The target is an enoyl reductase (ER) domain-containing protein from the leotiomyceta group of fungi, and the sequence used may be just one domain of it. The modelled site spans helices, loops and a few strand residues, with a mix of charged, polar and nonpolar side chains.

Target sequence: MATTKALVNIHPGLAEVQDIPVPELEPGYIRVRPTAWAINPDDAYHLGLEGEESCPGTVIGTDYAGVVVEVGPGVERDFKVGDRIAGGVVGQNVLRKHDGAFAHLIHVQGDIQMKIPDRMADEDAATQGVALITMGVGLYQHLHLPLPDASAKESFPVFIYGGSTAMGIAAIQFAKLSGATVITTSSPANADYVKSFGADHVLDYKSEALVDDILRLAGGPLLHVFDTHPNLTSITTSAAILQKSPSAIYIALNPGLEREVKRLNPDVTAESILAYSATGNPWMYENKFYEAVPADFAFQKKFAKVAEKLFQQGLLKPARVYLNRGGSGFEGIVKGLVDIKEGRVSGGKLVYTRE

The starting design, an 88-residue minibinder: MSEAEREERLNQARKRALKRQLEELLAAVQAERAKYPDPGSADAKQLDLLIAILQGILKELPTANPEQAHDVKSTYAFVLANYEANFV

The two are predicted to dock like this:
């Protein structure tokens, strides 16, 4: 029986390399040999979950880049053995324990992955998987922005909370391509970084004038808020700047606080999303079962092609890469998970090469 | 006992435990709030918001179904983390 090395959740806070069986390749799936991995904050978060919410026996990781080694039946996209691809998977899912990205051989939902442009390095592409899924679900399915169009003229404001996060960097660029005037937040130290991705206005999230400045720059209350890092500042700011209308929409990347936006501004639509909904399978999150969402998966198949084309055209840039901090491979990843948990990473994304 | 009855008992036990946690955190946040006599200070405003959130979810919890109770627990965890990071 063939095996592969994988980084596995053993118990809260402990990840170890193990040899795991390579499963049979499912219809719609592609077998990939990763060359690079990136860490998302959720990777560290899930590793730390305790009790009924813990994820023991699951492969860790959600972002990868690699080379196609086998294409399963039913893959509609024109992927071939040897293609360089990148994308996202659901790591630490107790319902599908093998699906994580941090392994030497992985299986991915083929039609939602992206071909890597010839000029893009695997290390850069590895940062994009969950981010692109999150943009599809968040900006387009739930926030209802116009699909990206390189010729779009600015015609409406969008507020993005957390501009220097990897999700924020992606959201700024996609919102600009959707025709938005982008108002966002960061620390002053990250302001130039954030502006380099096309943000029209970068405000200090600690400013006491934050609400007033957003309203002035937007020309009044807004219809679109995208919150990449929900917290007390983001929910109070969002509730204050949104129009008092069901057409005013707040979308958060993590559940829990969107109902507080609704409590503060009862007329708005306030929702959270989990990008896992677009991956085609059921998943568990904090011991809650979520059914597969076929509509999200179908949209992501289309959106993956849109995103791929934009990267090929040079219209999207990856987040800053912090390559092999603490080492390459799984040893590096384990140290990186600690760095993320302890808040030591800002203005970029940790990326690790296989070797 | 049916499986449905067993699940309901477990849900009620989780809700009782969560209620105690919420009441304990609310009491701690209220005690900290009392240290800031200027209601316009940044710390007083932040603590007032945490108190309002905790009071709101405490009011919701008795009638919460399991999904709503999970959301209450998530909000509790967020408030606790914010309080510990800024005031402990």
């Amino acid at each position: 029986m063939a095996t592969t090395k994988a980084l596995v959740n053993i118990h809260p806070g402990l990840a170890e390399v193990q040899d795991i069986p390579v499963p049979e390749l499912e219809p719609g799936y592609i077998r990939v040999r990763p060359t690079a991995w990136a860490i998302n904050p959720d990777d560290a978060y899930h590793l730390g979950l305790e009790g009924e919410e813990s994820c023991p026996g699951t492969v860790i990781g959600t972002d990868y880049a690699g080379v196609v080694v086998e294409v399963g039946p039913g893959v509609e996209r024109d992927f071939k053995v040897g293609d360089r691809i990148a994308g996202g998977v659901v790591g630490q899912n107790v319902l599908r324990k093998h699906d994580g990205a941090f392994a030497h051989l992985i299986h991915v939902q083929g039609d939602i992955q992206m071909k890597i442009p010839d000029r893009m390095a695997d290390e850069d592409a590895a940062t994009q998987g969950v981010a692109l899924i999150t943009m599809g679900v968040g900006l387009y399915q739930h926030l209802h922005l116009p699909l990206p169009d390189a010729s779009a003229k600015e015609s409406f404001p969008v507020f993005i909370y957390g501009g220097s996060t990897a999700m924020g960097i992606a959201a700024i660029q996609f919102a600009k391509l959707s025709g938005a005037t982008v108002i966002t937040t960061s620390s002053p130290a990250n302001a130039d970084y954030v502006k380099s991705f096309g943000a029209d206005h970068v405000l200090d999230y600690k400013s006491e004038a934050l609400v007033d400045d957003i309203l002035r720059l937007a020309g009044g209350p807004l219809l679109h808020v995208f919150d990449t890092h929900p917290n007390l500042t983001s929910i109070t700011t969002s509730a204050a700047i949104l129009q008092k209308s069901p057409s005013a929409i707040y979308i958060a990347l993590n559940p829990g606080l969107e109902r507080e936006v609704k409590r503060l501004n009862p007329d708005v639509t306030a929702e959270s999303i989990l990008a896992y909904s677009a991956t085609g399978n059921p998943w568990m999150y904090e011991n809650k079962f979520y059914e597969a969402v076929p509509a999200d998966f179908a949209f992501q198949k289309k959106f993956a092609k849109v995103a791929e084309k934009l990267f090929q055209q040079g219209l999207l840039k990856p987040a800053r890469v912090y390559l092999n901090r603490g080492g390459s491979g799984f040893e590096g990843i384990v140290k990186g998970l600690v760095d993320i948990k302890e808040g030591r990473v800002s203005g970029g994304k940790l990326v690790y090469t296989r070797e | 006992m049916s499986e449905a009855e067993r699940e309901e008992r477990l849900n009620q036990a989780r809700k009782r435990a969560l209620k105690r946690q919420l009441e304990e955190l609310l009491a701690a946040v209220q005690a900290e709030r009392a240290k800031y006599p200027d209601p316009g200070s940044a710390d007083a405003k932040q603590l007032d918001l945490l108190i309002a959130i905790l009071q709101g979810i405490l009011k919701e919890l008795p009638t919460a179904n399991p999904e709503q109770a999970h959301d209450v627990k998530s909000t509790y965890a967020f408030v606790l983390a914010n309080y510990e990071a800024n005031f402990v």

All structures and outcomes here come from a computer model's assessment of the interface, and none has been measured. Each variant is compared with the working design, meaning the best one so far. At first that is the starting design, which cannot be placed on the target with confidence.

The first variant is Leu49Tyr, in the binder's second helix, where the leucine has no reliable contacts to describe. The swap is predicted to be harmful. The binder's placement remains uncertain, so contacts cannot explain the decline, and the leucine stays.

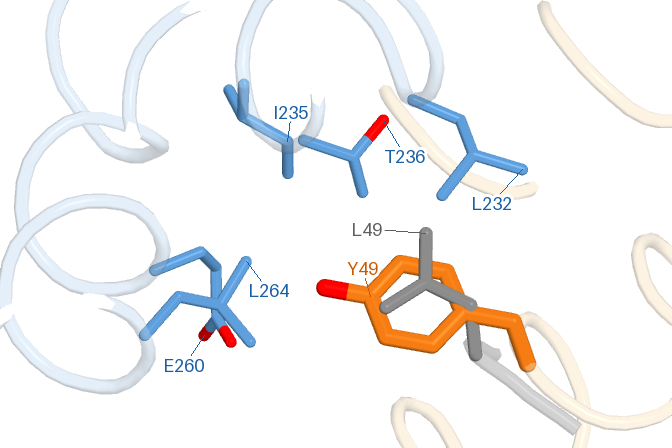
Leu49Tyr, with the old side chain in gray, the new one in orange, and target Leu232, Ile235, Thr236, Glu260 and Leu264 in blue. Throughout, dashed lines are the polar contacts of just the one model drawn; only those that persist from model to model count as bonds in the text.

Ala77Lys replaces a small side chain in the third helix, also without dependable contacts. It is predicted to be very helpful and enters the working design. The binder now takes a confident position, with Lys77 hydrogen bonding to target Tyr45 and forming salt bridges with target Glu53 and Glu286. A long, positive side chain probably anchors the helix between these two acids, which alanine cannot do.

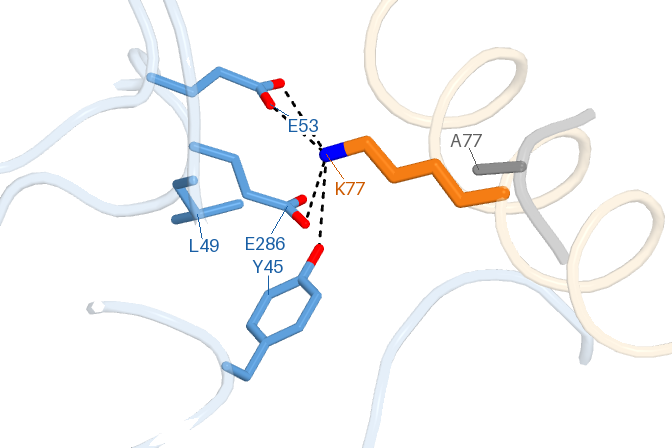
Ala77Lys with target Tyr45, Leu49, Glu53 and Glu286.

Further along the third helix, Asn82Phe changes a residue that rests against target Leu232. The swap is predicted to be harmless, with no real gain, and is not kept. Phenylalanine leans on the same leucine, which suggests that extra nonpolar surface adds little here.

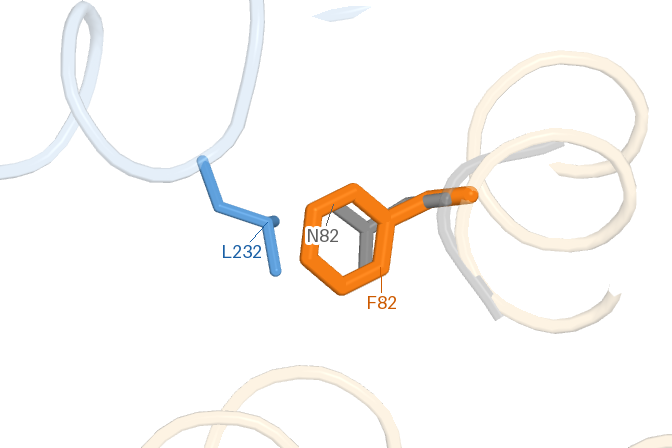
Asn82Phe beside target Leu232.

Glu60Arg reverses the charge of a second-helix residue that forms a salt bridge with target Arg259. The reversal is predicted to be harmful, so the glutamate remains. The new arginine pairs with target Glu260 but also sits close to Arg259, and the new pairing probably fails to make up for turning an attraction into a repulsion.

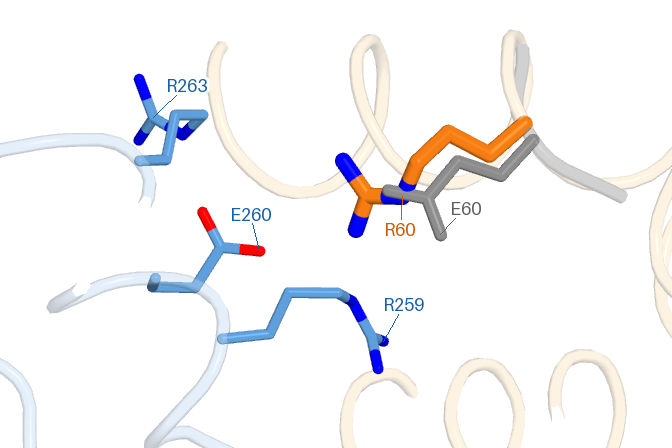
Glu60Arg with target Arg259, Glu260 and Arg263.

Lys77Phe puts an aromatic ring in place of the lysine that links target Tyr45, Glu53 and Glu286. This is predicted to be very harmful, and the lysine is retained. The binder no longer has a well-defined placement, presumably because the ring offers those polar partners neither a charge nor a hydrogen-bond donor.

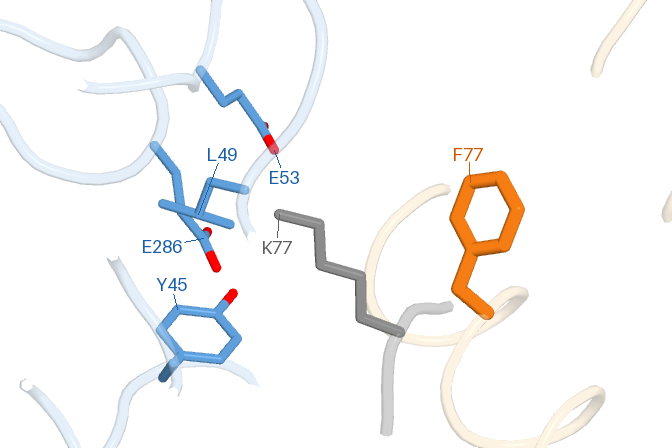
Lys77Phe with target Tyr45, Leu49, Glu53 and Glu286.

In the second helix, Leu50Tyr enlarges a side chain that packs against target Leu232. The variant is predicted to be harmful and is set aside. Tyrosine still touches Leu232, but binder Gln46 loses its own contact with that residue. The bulkier ring may disturb the way neighbouring side chains fit around it.

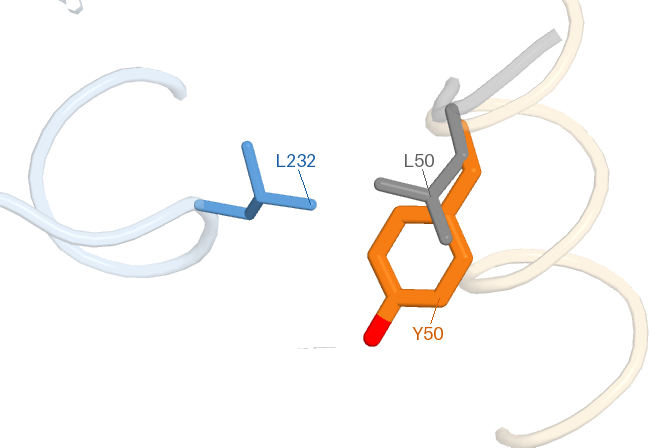
Leu50Tyr beside target Leu232.

Ala52Glu, in the same binder helix, alters a residue that only grazes target Arg263. It is predicted to be helpful and is carried forward. The glutamate also makes only glancing contact in this variant, so direct contacts do not explain the gain. Longer-range attraction to the arginine is one possibility.

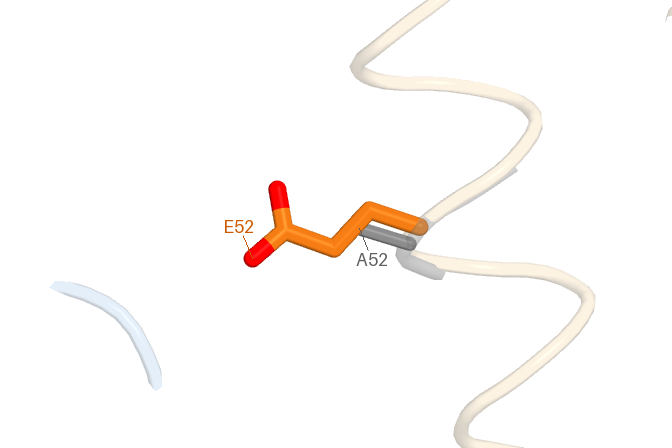
Ala52Glu on the binder, with no target residue near enough to be drawn.

Next door, Ile53Asn exchanges a binder side chain that lies against target Glu260 for a smaller, polar one. The swap is predicted to be strongly harmful, and isoleucine stays. The variant cannot be positioned reliably, so its contacts are unknown. Isoleucine may cover the nonpolar stem of the target glutamate, and asparagine is also less suited to a helix.

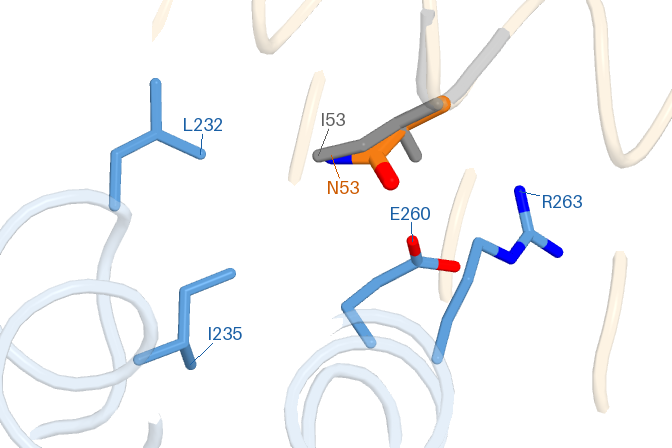
Ile53Asn laid onto the working design's pose, with target Leu232, Ile235, Glu260 and Arg263.

Phe78Gln changes a third-helix residue whose ring sits on target Pro255, Gly256 and Leu257. This swap is predicted to be helpful and joins the working design. Glutamine keeps the contacts with Gly256 and Leu257 and hydrogen bonds to the backbone of Pro255. Binder Asn82 also gains a contact with target Asn231 and a hydrogen bond to the backbone of target Leu232. The target's loop backbone seems to suit a polar partner, and removing the ring may let the helix settle more closely.

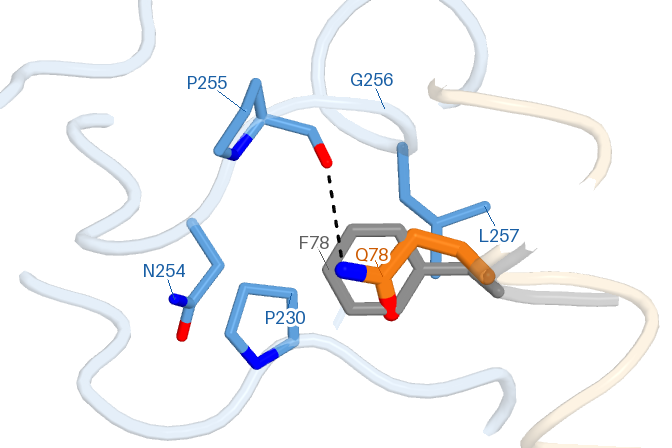
Phe78Gln with target Pro230, Asn254, Pro255, Gly256 and Leu257.

One helical turn earlier, Ser74Arg lengthens a residue that just brushes target Pro255, Gly256 and Glu286. It is predicted to be harmless but no improvement, so serine remains. Arginine packs against target Pro255 and Tyr285, forms a salt bridge with Glu286 and hydrogen bonds to Tyr290. It also approaches the positive target Lys288, and that repulsion, with the cost of ordering a flexible side chain, may cancel the added contacts.

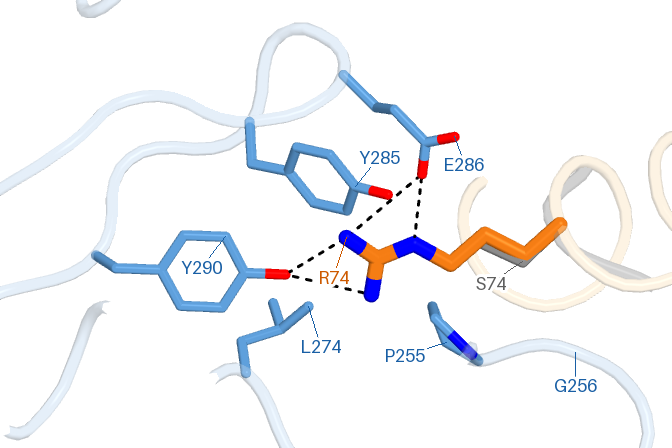
Ser74Arg with target Pro255, Gly256, Leu274, Tyr285, Glu286 and Tyr290.

Asn82Gln adds one methylene to the binder residue that now touches target Asn231 and Leu232 and hydrogen bonds to the latter's backbone. The predicted effect is harmless, essentially no change, and the working design keeps asparagine. Glutamine makes the same contacts, so either amide appears able to reach.

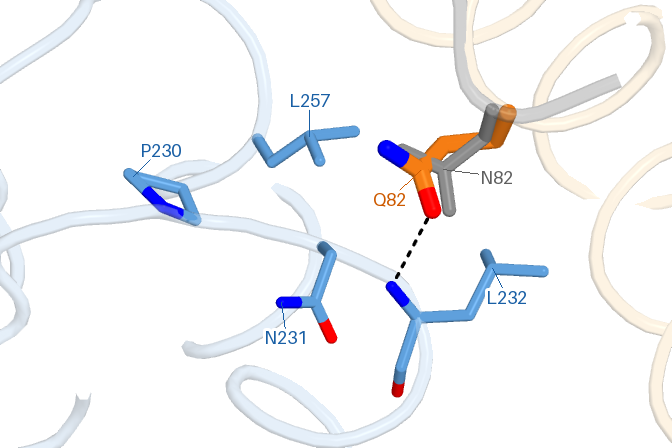
Asn82Gln with target Pro230, Asn231, Leu232 and Leu257.

Lys77Ile puts a branched, nonpolar side chain where lysine bonds with target Tyr45, Glu53 and Glu286 and also lies along Glu286. It is predicted to be very harmful and is dropped. As with alanine and phenylalanine here, the binder's placement is uncertain, suggesting that nonpolar contact cannot stand in for lysine's polar tip.

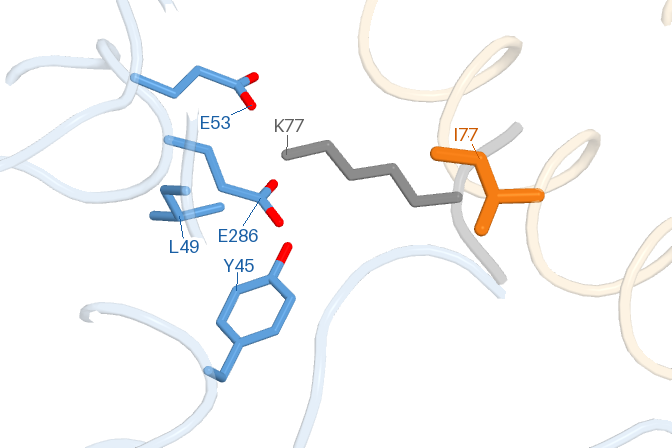
Lys77Ile with target Tyr45, Leu49, Glu53 and Glu286.

Lys77Asn trades the same lysine, with its hydrogen bond and salt bridges, for a short, neutral amide. This is predicted to be harmful, though less so than the nonpolar swaps, and lysine again stays. Asparagine hydrogen bonds to target Glu286 but loses Tyr45 and Glu53. Elsewhere, binder Lys73 loses its salt bridge to target Glu53, and binder Gln78 its hydrogen bond to target Pro255. A polar group seems enough to preserve a defined placement, while the full network probably needs lysine's reach and charge.

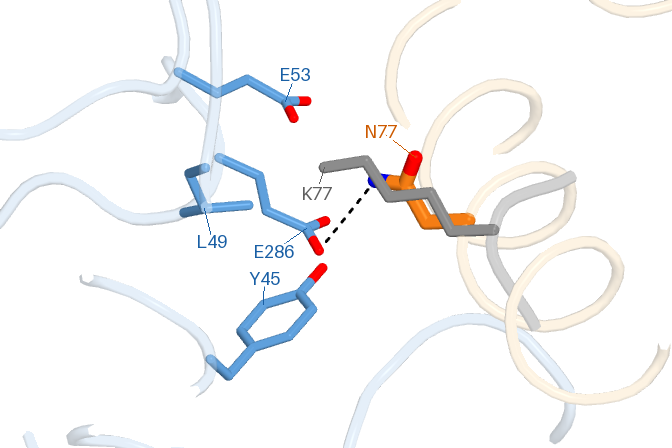
Lys77Asn with target Tyr45, Leu49, Glu53 and Glu286.

Glu52Asp shortens the binder glutamate that, in the current working design, rests against target Arg263 and forms a salt bridge with it. The swap is predicted to be harmless, without benefit, and is not adopted. Aspartate makes no consistent contact with the target. Since glutamate outperforms alanine and aspartate roughly matches it, the negative charge may matter more than the particular salt bridge.

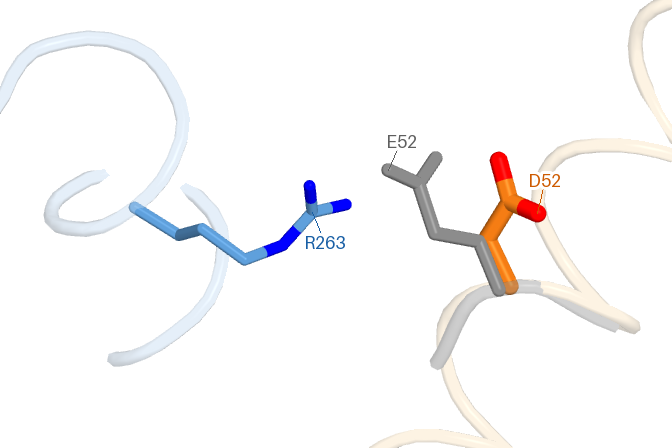
Glu52Asp with target Arg263.

The best design overall is Ala52Glu+Lys77 in place of the original alanine+Phe78Gln, that is, Ala52Glu+Ala77Lys+Phe78Gln. It has a confidently modelled interface and is predicted to bind far better than the starting design.

Final sequence: MSEAEREERLNQARKRALKRQLEELLAAVQAERAKYPDPGSADAKQLDLLIEILQGILKELPTANPEQAHDVKSTYKQVLANYEANFV

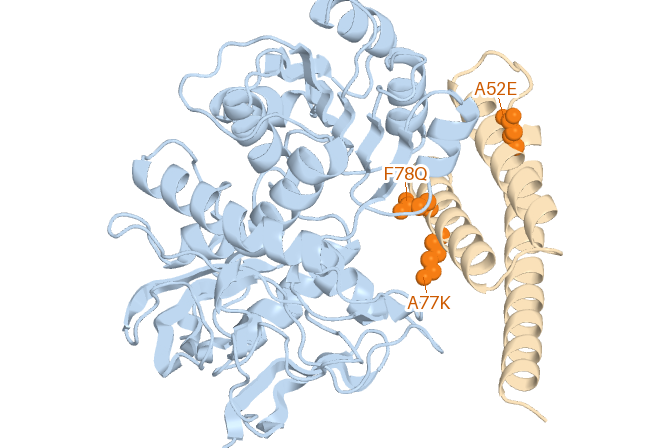
The final complex, with the target in pale blue, the binder in pale orange, and the side chains that differ from the start as orange spheres.

Above all, the predictions favor a lysine at binder position 77, reaching target Tyr45, Glu53 and Glu286. On the same helix they favor glutamine over phenylalanine at 78, where it hydrogen bonds to the target backbone. On the second helix they favor isoleucine at 53 against target Glu260, leucine at 50 against target Leu232, and acidic residues at 52 and 60, facing target Arg263 and Arg259 respectively. Binder Leu49 also meets Leu232, though its advantage over tyrosine comes from designs with uncertain placement.

Around this core, binder Arg14, Glu67 and Lys73 form modelled salt bridges with target Glu52, Lys288 and Glu53 respectively, and binder His70 and Thr75 hydrogen bond to the target backbone, but no variant tests these positions. Binder positions 74 and 82 tolerate the larger side chains tried without gaining from them. The predictions argue against a nonpolar or short side chain at 77, asparagine at 53, a positive charge at 60, and tyrosine at 49 or 50.